Designing a nanobody against a phage T4 protein

The target is the uncharacterized 17.5 kDa protein in the tk-vs intergenic region of Enterobacteria phage T4.

Target sequence: MIVKYIKGDIVALFAEGKNIAHGCNCFHTMGSGVAGQLTKAFPKILEADKLQTEWGDVTKLGSYSVYEKYFRTHKAYCFNLYTQFQPGPNFEYSALMNCMLELNEFGENKLIKPTIYMPRIGAGIGKGNWDIIEGILDTYSSKLEIVIVDWEPLL

Starting nanobody (VHH), numbered sequentially along the chain: QLQLVESGGGLVQAGGSMRLSCAASGTILRFVVGWHRQAPGKQRELVAKIKLEYAAYDDSVKGRFTISRDNTKNTVYLQMNSLKVEDTAVYYCAAYRPRDPEKRYWGQGTQVTVSS

This is the structural model for those sequences.
């Protein structure tokens, strides 16, 4: 379930060892938005997308690929959620719902609910309605703690 | 360990129809399940695949072949219509999870022969 909203930087949160998720397309492009910022800092996020999935594969929708980053005492996950087929304003609510069902399964195997930090997936470039997206995230995440990160530039 | 068993292959005349079945030993809900084919002297190639409601087809079979699934029977079907001689091959069922695409499960194959 969504437990809070914060202002922050999702790239910095992943660098600190937090688990994150972001929306992406099925064409191995992460050049703009949150995905662009993440892959600029962590090229292995895009590498995981390219190694684990095929370019232009519609059967990726409603699933994810994952980059596991190792820290001294634990590992952190970056989940590439396939929430749209084409890049641009093409967010799909049913794809997000199916992504969340799979991501919730990740939480089912944990003793303590994992916390996952994410932007307002689908509401930016994807042109999705955040009220609907928030409802999907909250409804299909009973085994997760979700923190929504509203990006705020540092002074 | 997922096991896959193909059935439904055989001899058919050009223009005819045939349905292949792929029965899985366990749930296929989270799997991409697909059909590949290998003609003599050729590389194995993807024909069609399905996960959830999303299906994809090779251009050579688009509009003629339909992939579907029955989750209650853990079975995937390939309906092949308007068959051509060039569709002659051994057809293999394959499955993988998107999160672990390197680990693929293969069936034994079923021969499809299209005669003119």
């Amino acid at each position: 379930m969504i437990v809070k909203y914060i202002k922050g930087d999702i790239v910095a949160l992943f660098a600190e060892g937090k688990n994150i998720a972001h929306g992406c397309n099925c064409f191995h492009t992460m050049g703009s938005g949150v995905a662009g910022q993440l892959t600029k800092a962590f090229p292995k996020i895009l590498e995981a997308d390219k190694l684990q999935t095929e370019w232009g594969d519609v059967t990726k929708l409603g699933s994810y690929s994952v980059y596991e980053k190792y820290f001294r005492t634990h590992k952190a996950y970056c989940f590439n959620l396939y929430t749209q087929f084409q890049p641009g304003p093409n967010f799909e609510y049913s794809a997000l719902m199916n992504c969340m069902l799979e991501l919730n399964e990740f939480g089912e195997n944990k003793l303590i609910k994992p916390t996952i930090y994410m932007p307002r997936i689908g509401a930016g470039i994807g042109k999705g309605n955040w009220d609907i997206i928030e409802g999907i995230l909250d409804t299909y995440s009973s085994k997760l703690e979700i923190v929504i990160v509203d990006w705020e530039p540092l002074l | 360990q997922l096991q896959l068993v193909e059935s439904g292959g055989g001899l058919v005349q050009a223009g005819g129809s045939m349905r292949l079945s792929c029965a899985a030993s366990g749930t296929i809900l989270r799997f991409v399940v697909g059909w590949h084919r290998q003609a003599p002297g050729k590389q194995r190639e993807l024909v069609a695949k399905i996960k959830l409601e999303y299906a994809a087809y090779d251009d050579s079979v688009k509009g003629r072949f339909t992939i579907s699934r029955d989750n209650t029977k853990n079975t995937v079907y390939l309906q092949m219509n308007s068959l051509k001689v060039e569709d002659t091959a051994v057809y293999y069922c394959a499955a993988y999870r998107p999160r672990d695409p390197e680990k693929r499960y293969w069936g034994q194959g079923t021969q499809v022969t299209v005669s003119s």

All structures and effects on binding described here are computed, and none has been tested experimentally.

1. Following Lys51Arg in CDR2, predicted binding is greatly enhanced. Lysine already packs against target Thr59 and forms a salt bridge with Glu102. Arginine keeps these contacts, reaches target Ser63 and hydrogen-bonds to the backbone of Thr59, Leu61 and Gly62. Its broad guanidinium group probably suits this stretch of backbone better than a single amine does. This variant becomes the current lead.

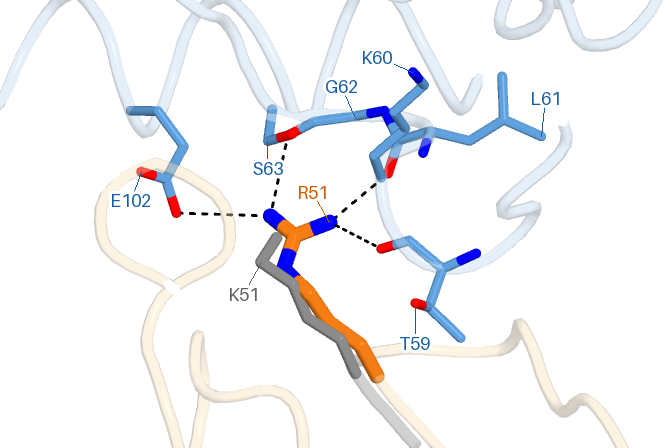
Lys51Arg, with the old side chain in gray, the new in orange, and target residues including Thr59, Leu61, Gly62 and Glu102 in blue. Here and below, any dashes link polar atoms that lie close in one sampled model; the text counts only contacts that most of the models share.

2. The computed effect of Pro98Val in CDR3, judged against the current lead, is an improvement in binding. Proline rests on target Ser63, while valine also touches Lys60, suggesting that its branched side chain fits this surface better. The substitution is carried forward.

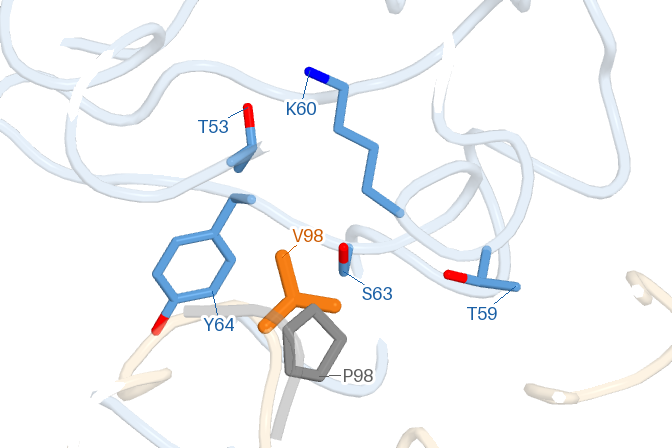
Pro98Val beside target Lys60 and Ser63.

3. It would seem that Arg30Lys in CDR1 leaves predicted affinity about where it was. Lysine gives up packing against target Glu102 but preserves the positive charge and the salt bridge to Glu105. The current lead keeps arginine.

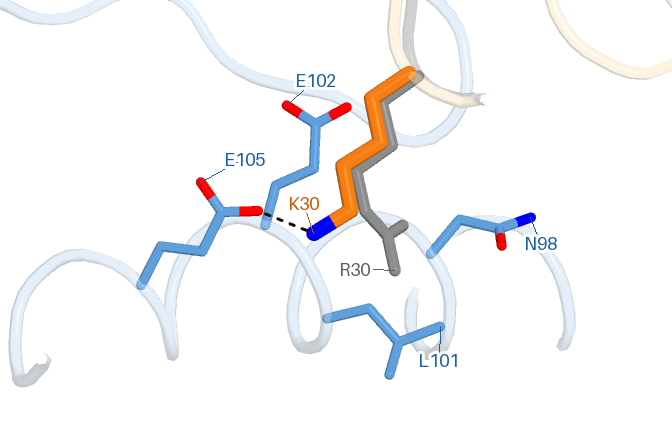
Arg30Lys near target Glu102 and Glu105.

4. As I read the prediction, Lys49His in CDR2 is a loss for binding. Lysine forms salt bridges with Glu54 and Asp57 in a target loop, whereas histidine hydrogen-bonds to target Asp57 and Thr59. A shorter, mostly uncharged side chain is probably a poorer partner for this acidic patch, and lysine stays.

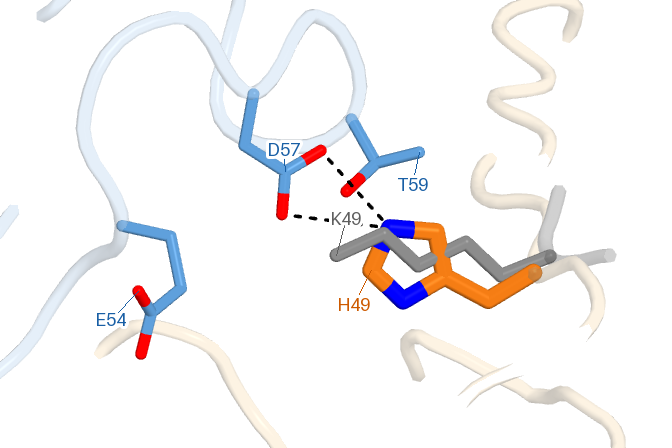
Lys49His with target Glu54, Asp57 and Thr59.

5. With Arg51Thr in CDR2, the binder is predicted to underperform the current lead. Threonine still touches target Thr59 but loses the backbone hydrogen bonds, the Ser63 contact and the Glu102 salt bridge. The contacts gained elsewhere apparently fail to compensate, and the variant is dropped.

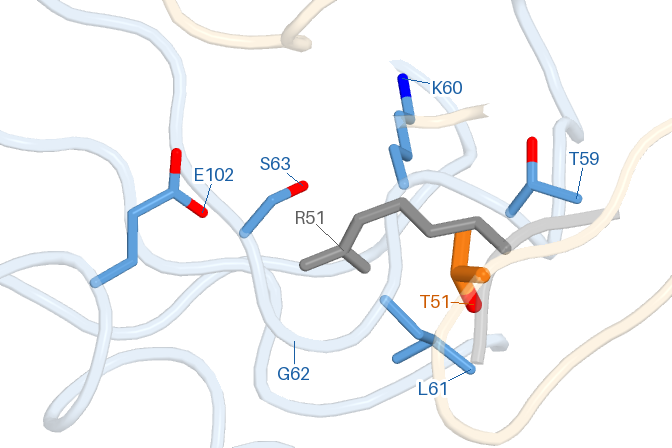
Arg51Thr beside target Thr59, Ser63 and Glu102.

6. Following Leu52Tyr in CDR2 and Val98Glu in CDR3, modeled binding is essentially unaltered. Tyrosine keeps leucine's contact with target Asn98, adds Gly62 and hydrogen-bonds to Glu102. The new glutamate loses valine's packing against target Lys60 and only grazes Ser63. Gains and losses may cancel, but neither substitution is tested alone, and neither is kept.

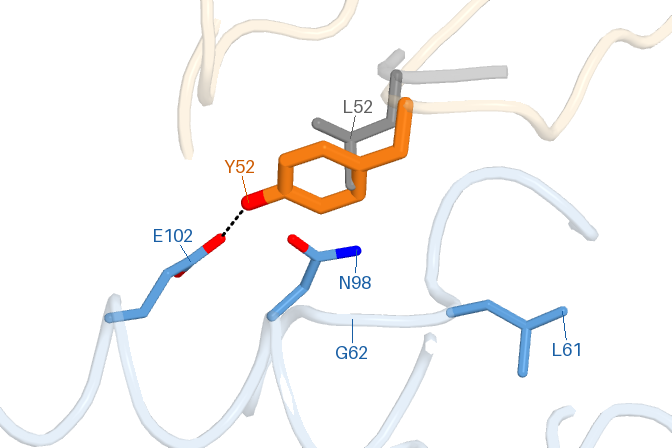
Leu52Tyr with target Gly62, Asn98 and Glu102.

7. The predicted effect of Arg99Asn and Pro101Lys, both in CDR3, is neutral. Asparagine packs against target Tyr64 as arginine does and adds a hydrogen bond, while lysine firms up proline's faint contact with target Gln52. Binder Arg30, however, loses its salt bridge to target Glu105. The current lead stands.

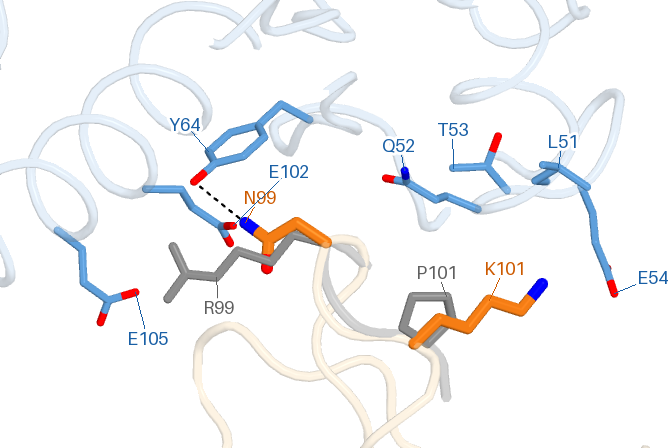
Arg99Asn and Pro101Lys near target Gln52 and Tyr64.

8. Arg51Ser in CDR2 together with Arg99Tyr in CDR3 would seem to leave computed affinity higher. Of arginine's extensive network, serine retains only the packing against target Thr59. Binder Tyr99 keeps the contact with Tyr64 in a target strand, adds a backbone-to-backbone hydrogen bond to it and lies against target Glu102. The aromatic ring may help seat CDR3 against that strand, but neither substitution can be credited separately. The pair becomes the current lead.

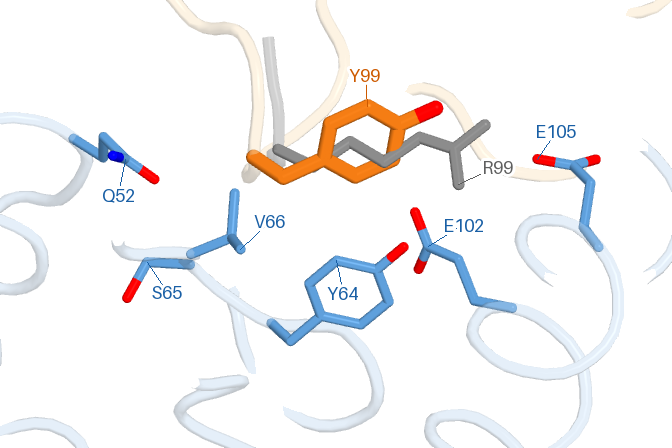
Arg99Tyr beside target Tyr64 and Glu102.

9. The way I see it, Ser51Asn in CDR2 with Tyr96Gln in CDR3 is a non-event for predicted binding. Asparagine adds hydrogen bonds to target Ser63 and the Thr59 backbone, while glutamine loses tyrosine's marginal contact with target Asp57 and Thr59. Polar groups must shed water to pair up, which may limit the benefit. Neither substitution is retained.

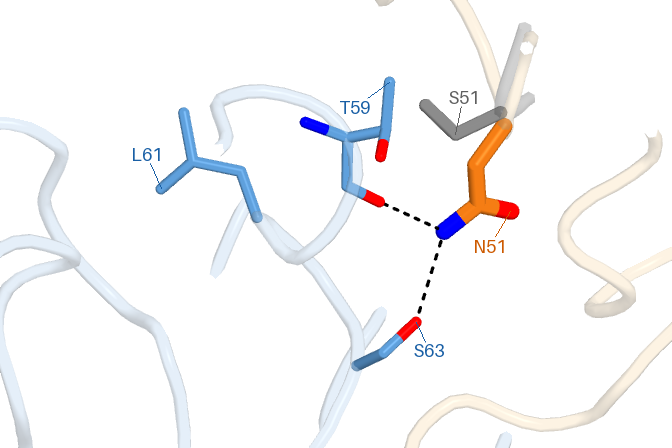
Ser51Asn with target Thr59, Leu61 and Ser63.

10. With Lys49Thr and Ile50Leu in CDR2, the binder is expected to fall far short of the current lead. No reliable bound arrangement emerges, so the new contacts cannot be read. Binder Ile50 only brushes target Thr59, making the removal of lysine's salt bridges to target Glu54 and Asp57 the likelier cause, although this pair cannot establish that. Both are discarded.

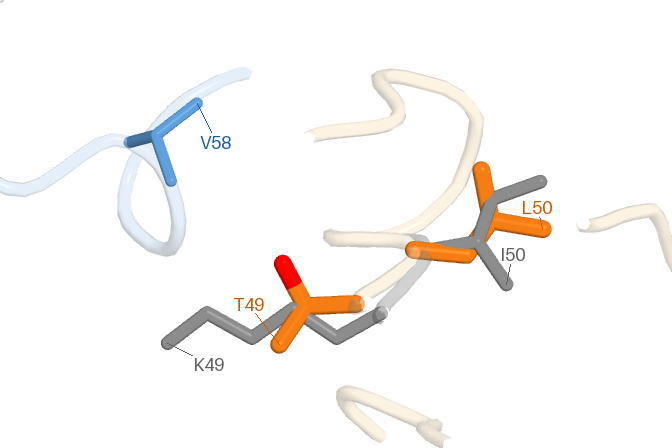
Lys49Thr and Ile50Leu near target Val58, with the old binder laid onto the new pose.

11. Following Arg30Val in CDR1, predicted binding is much the same. Arginine's salt bridge to target Glu105 disappears, but valine packs against Glu102 and Glu105 on the target helix. A positive charge therefore appears dispensable here. The current lead is unchanged.

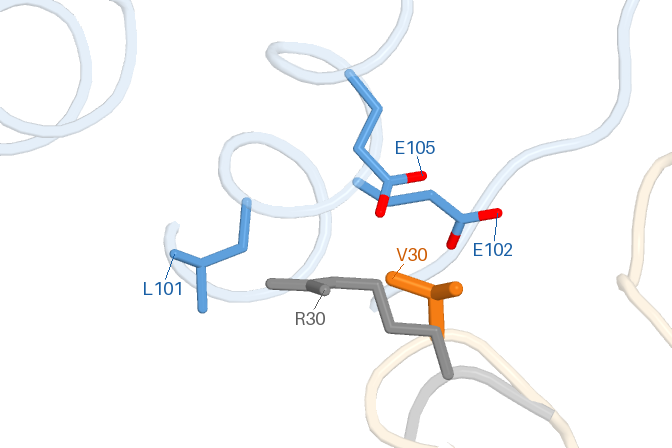
Arg30Val beside target Leu101, Glu102 and Glu105.

12. The modeled effect of Arg97Tyr in CDR3 is a large reduction in binding. Arginine forms salt bridges with target Glu102 and Glu105, whereas the tyrosine variant cannot be placed on the target with confidence. A neutral ring presumably cannot replace that charge pairing, and arginine stays.

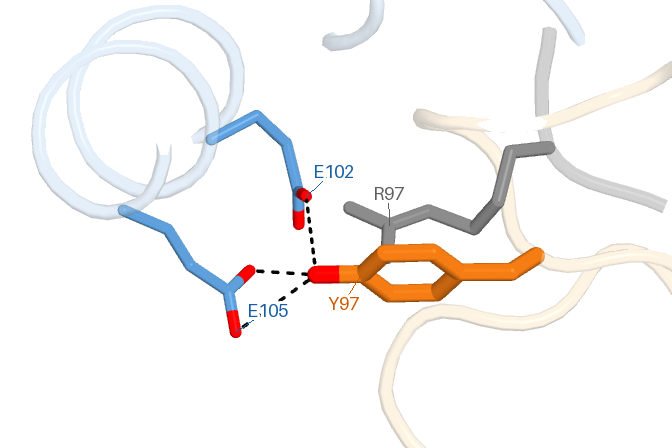
Arg97Tyr with target Glu102 and Glu105.

13. It would seem that Lys49Thr alone, in CDR2, leaves predicted affinity far lower. Again there is no trustworthy complex, so this substitution does the damage even without Ile50Leu. Like the histidine result, this suggests that target Glu54 and Asp57 call for a long, positively charged partner. The variant is rejected.

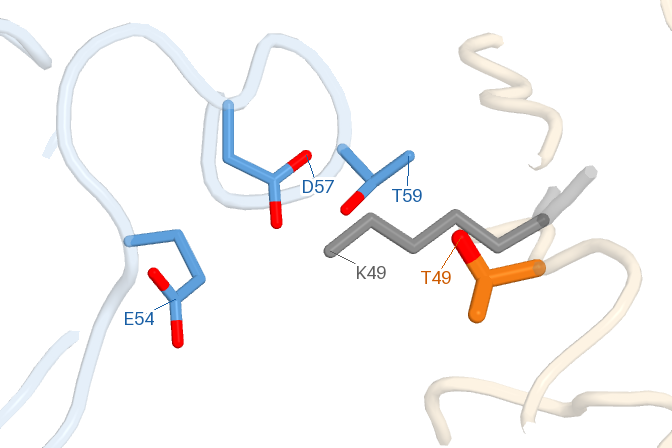
Lys49Thr near target Glu54, Asp57 and Thr59.

14. To my eye, Leu52His in CDR2 makes little difference to computed binding. Histidine settles against target Asn98, which leucine only skims in the current lead, but binder Glu53 loses its hydrogen bond to that same residue. Leucine is kept.

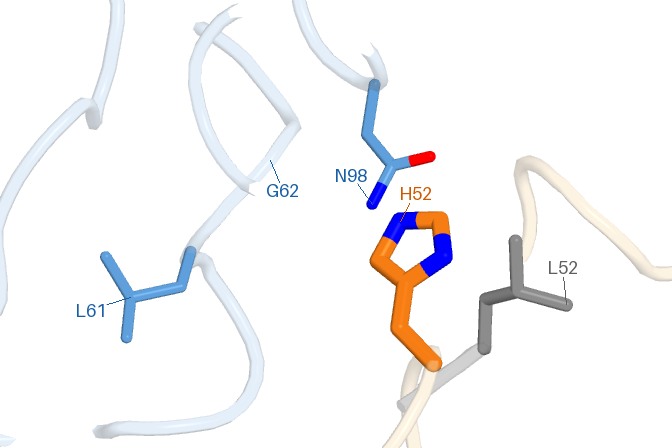
Leu52His beside target Leu61, Gly62 and Asn98.

15. With Tyr54Leu in CDR2, the binder is predicted to match the current lead. Leucine preserves the packing against target Val58 and Leu61 but cannot make tyrosine's hydrogen bond to Glu92. Nonpolar contact thus seems sufficient at this position, though the substitution is not adopted.

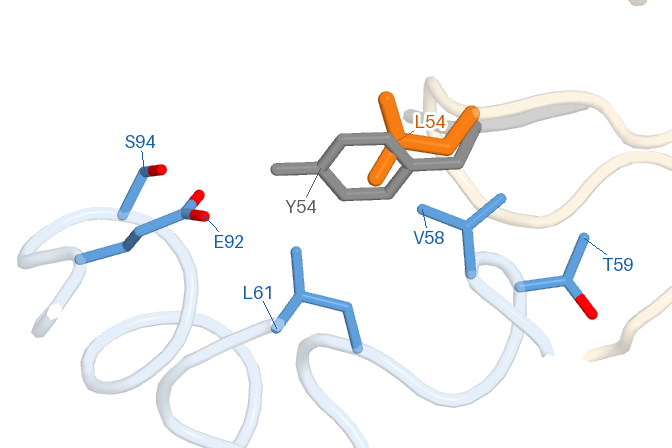
Tyr54Leu with target Val58, Leu61 and Glu92.

16. Following Ala55Thr in CDR2 and Val98Pro in CDR3, predicted binding is sharply reduced, and the binder's placement becomes uncertain. Alanine lies at the edge of contact with target Val58 and Thr59, where threonine might crowd the interface. Proline reverses the earlier favorable change to valine, which rests on target Lys60 and Ser63. Either or both could be responsible, and the pair is dropped.

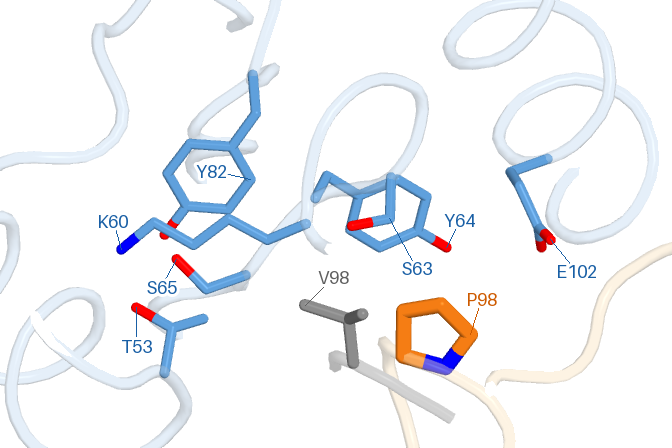
Val98Pro near target Lys60, Ser63 and Tyr64.

17. Judged against the current lead, the expected effect of Pro101Arg in CDR3 on binding is neutral. Arginine keeps proline's contact with target Gln52, packs against Leu51 and hydrogen-bonds to its backbone. Contacts lost elsewhere, including the salt bridge from binder Lys49 to target Glu54, may offset this. Proline remains.

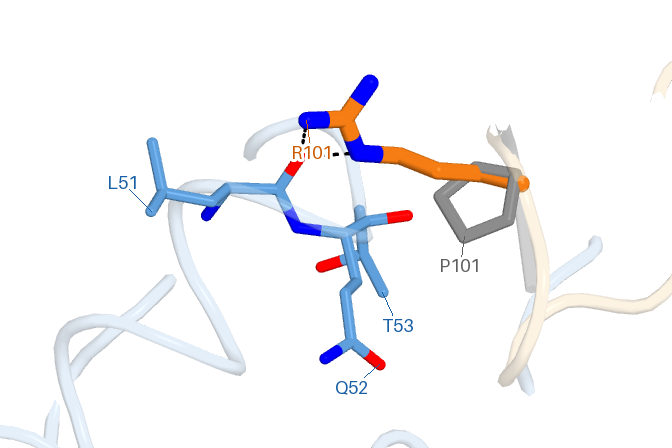
Pro101Arg beside target Leu51, Gln52 and Thr53.

18. Glu53Ser in CDR2 appears to leave modeled affinity where it was. Glutamate hydrogen-bonds to target Asn98, which the shorter serine hardly reaches, so that bond probably contributes little. The current lead stands.

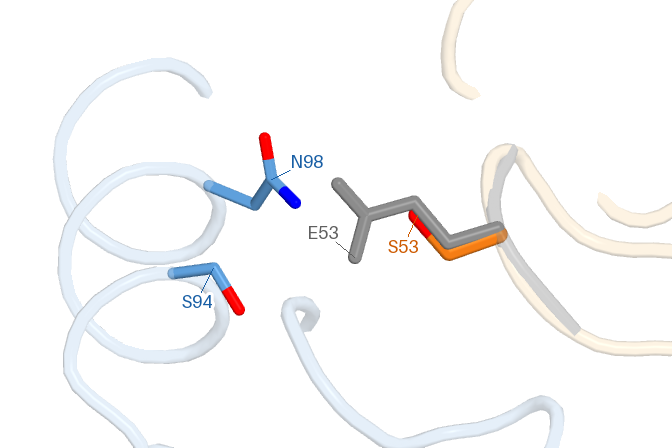
Glu53Ser with target Ser94 and Asn98.

19. As I see it, Glu53Asn in CDR2 is a non-event for predicted binding. Asparagine also lets go of the hydrogen bond to target Asn98, again suggesting that neither the bond nor the negative charge is needed. It is not carried forward.

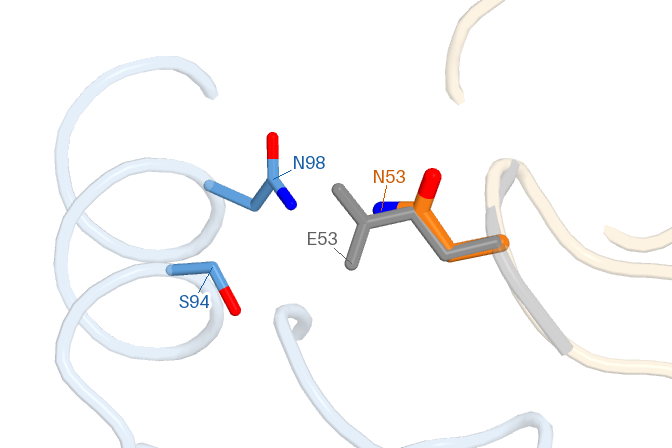
Glu53Asn with target Ser94 and Asn98.

The best design overall is variant 8, which differs from the start by Lys51Ser, Pro98Val and Arg99Tyr. It is predicted to bind far better than the starting nanobody, and its interface is modeled with confidence.

Final sequence: QLQLVESGGGLVQAGGSMRLSCAASGTILRFVVGWHRQAPGKQRELVAKISLEYAAYDDSVKGRFTISRDNTKNTVYLQMNSLKVEDTAVYYCAAYRVYDPEKRYWGQGTQVTVSS

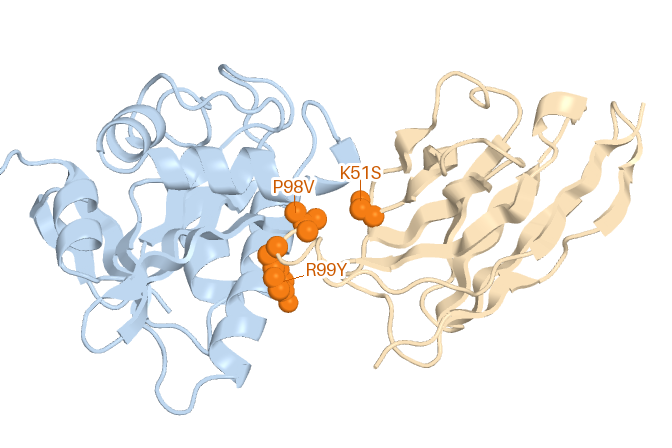
The final complex, with the target in pale blue, the binder in pale orange and the side chains that differ from the start as orange spheres.

Above all, the predictions favor long, positively charged side chains facing this target's acidic patches: binder Lys49 at target Glu54 and Asp57, and binder Arg97 at target Glu102 and Glu105. They also favor valine over proline at binder position 98, against target Lys60 and Ser63.

Binder positions 51 and 99 are best considered together. With arginine at 99, position 51 prefers an arginine that reaches the target backbone over lysine or threonine. Better still in the models is a small serine at 51 paired with an aromatic tyrosine at 99, lying against target Tyr64.

At binder position 54, either tyrosine or leucine can cover target Val58 and Leu61. Binder positions 30, 52, 53 and 101 tolerate the substitutions tried, but extra contacts there bring no clear predicted gain. The changes to avoid, by these predictions, are removing the charge at binder position 49 or 97, introducing Arg51Thr on its own, and combining threonine at 55 with proline at 98.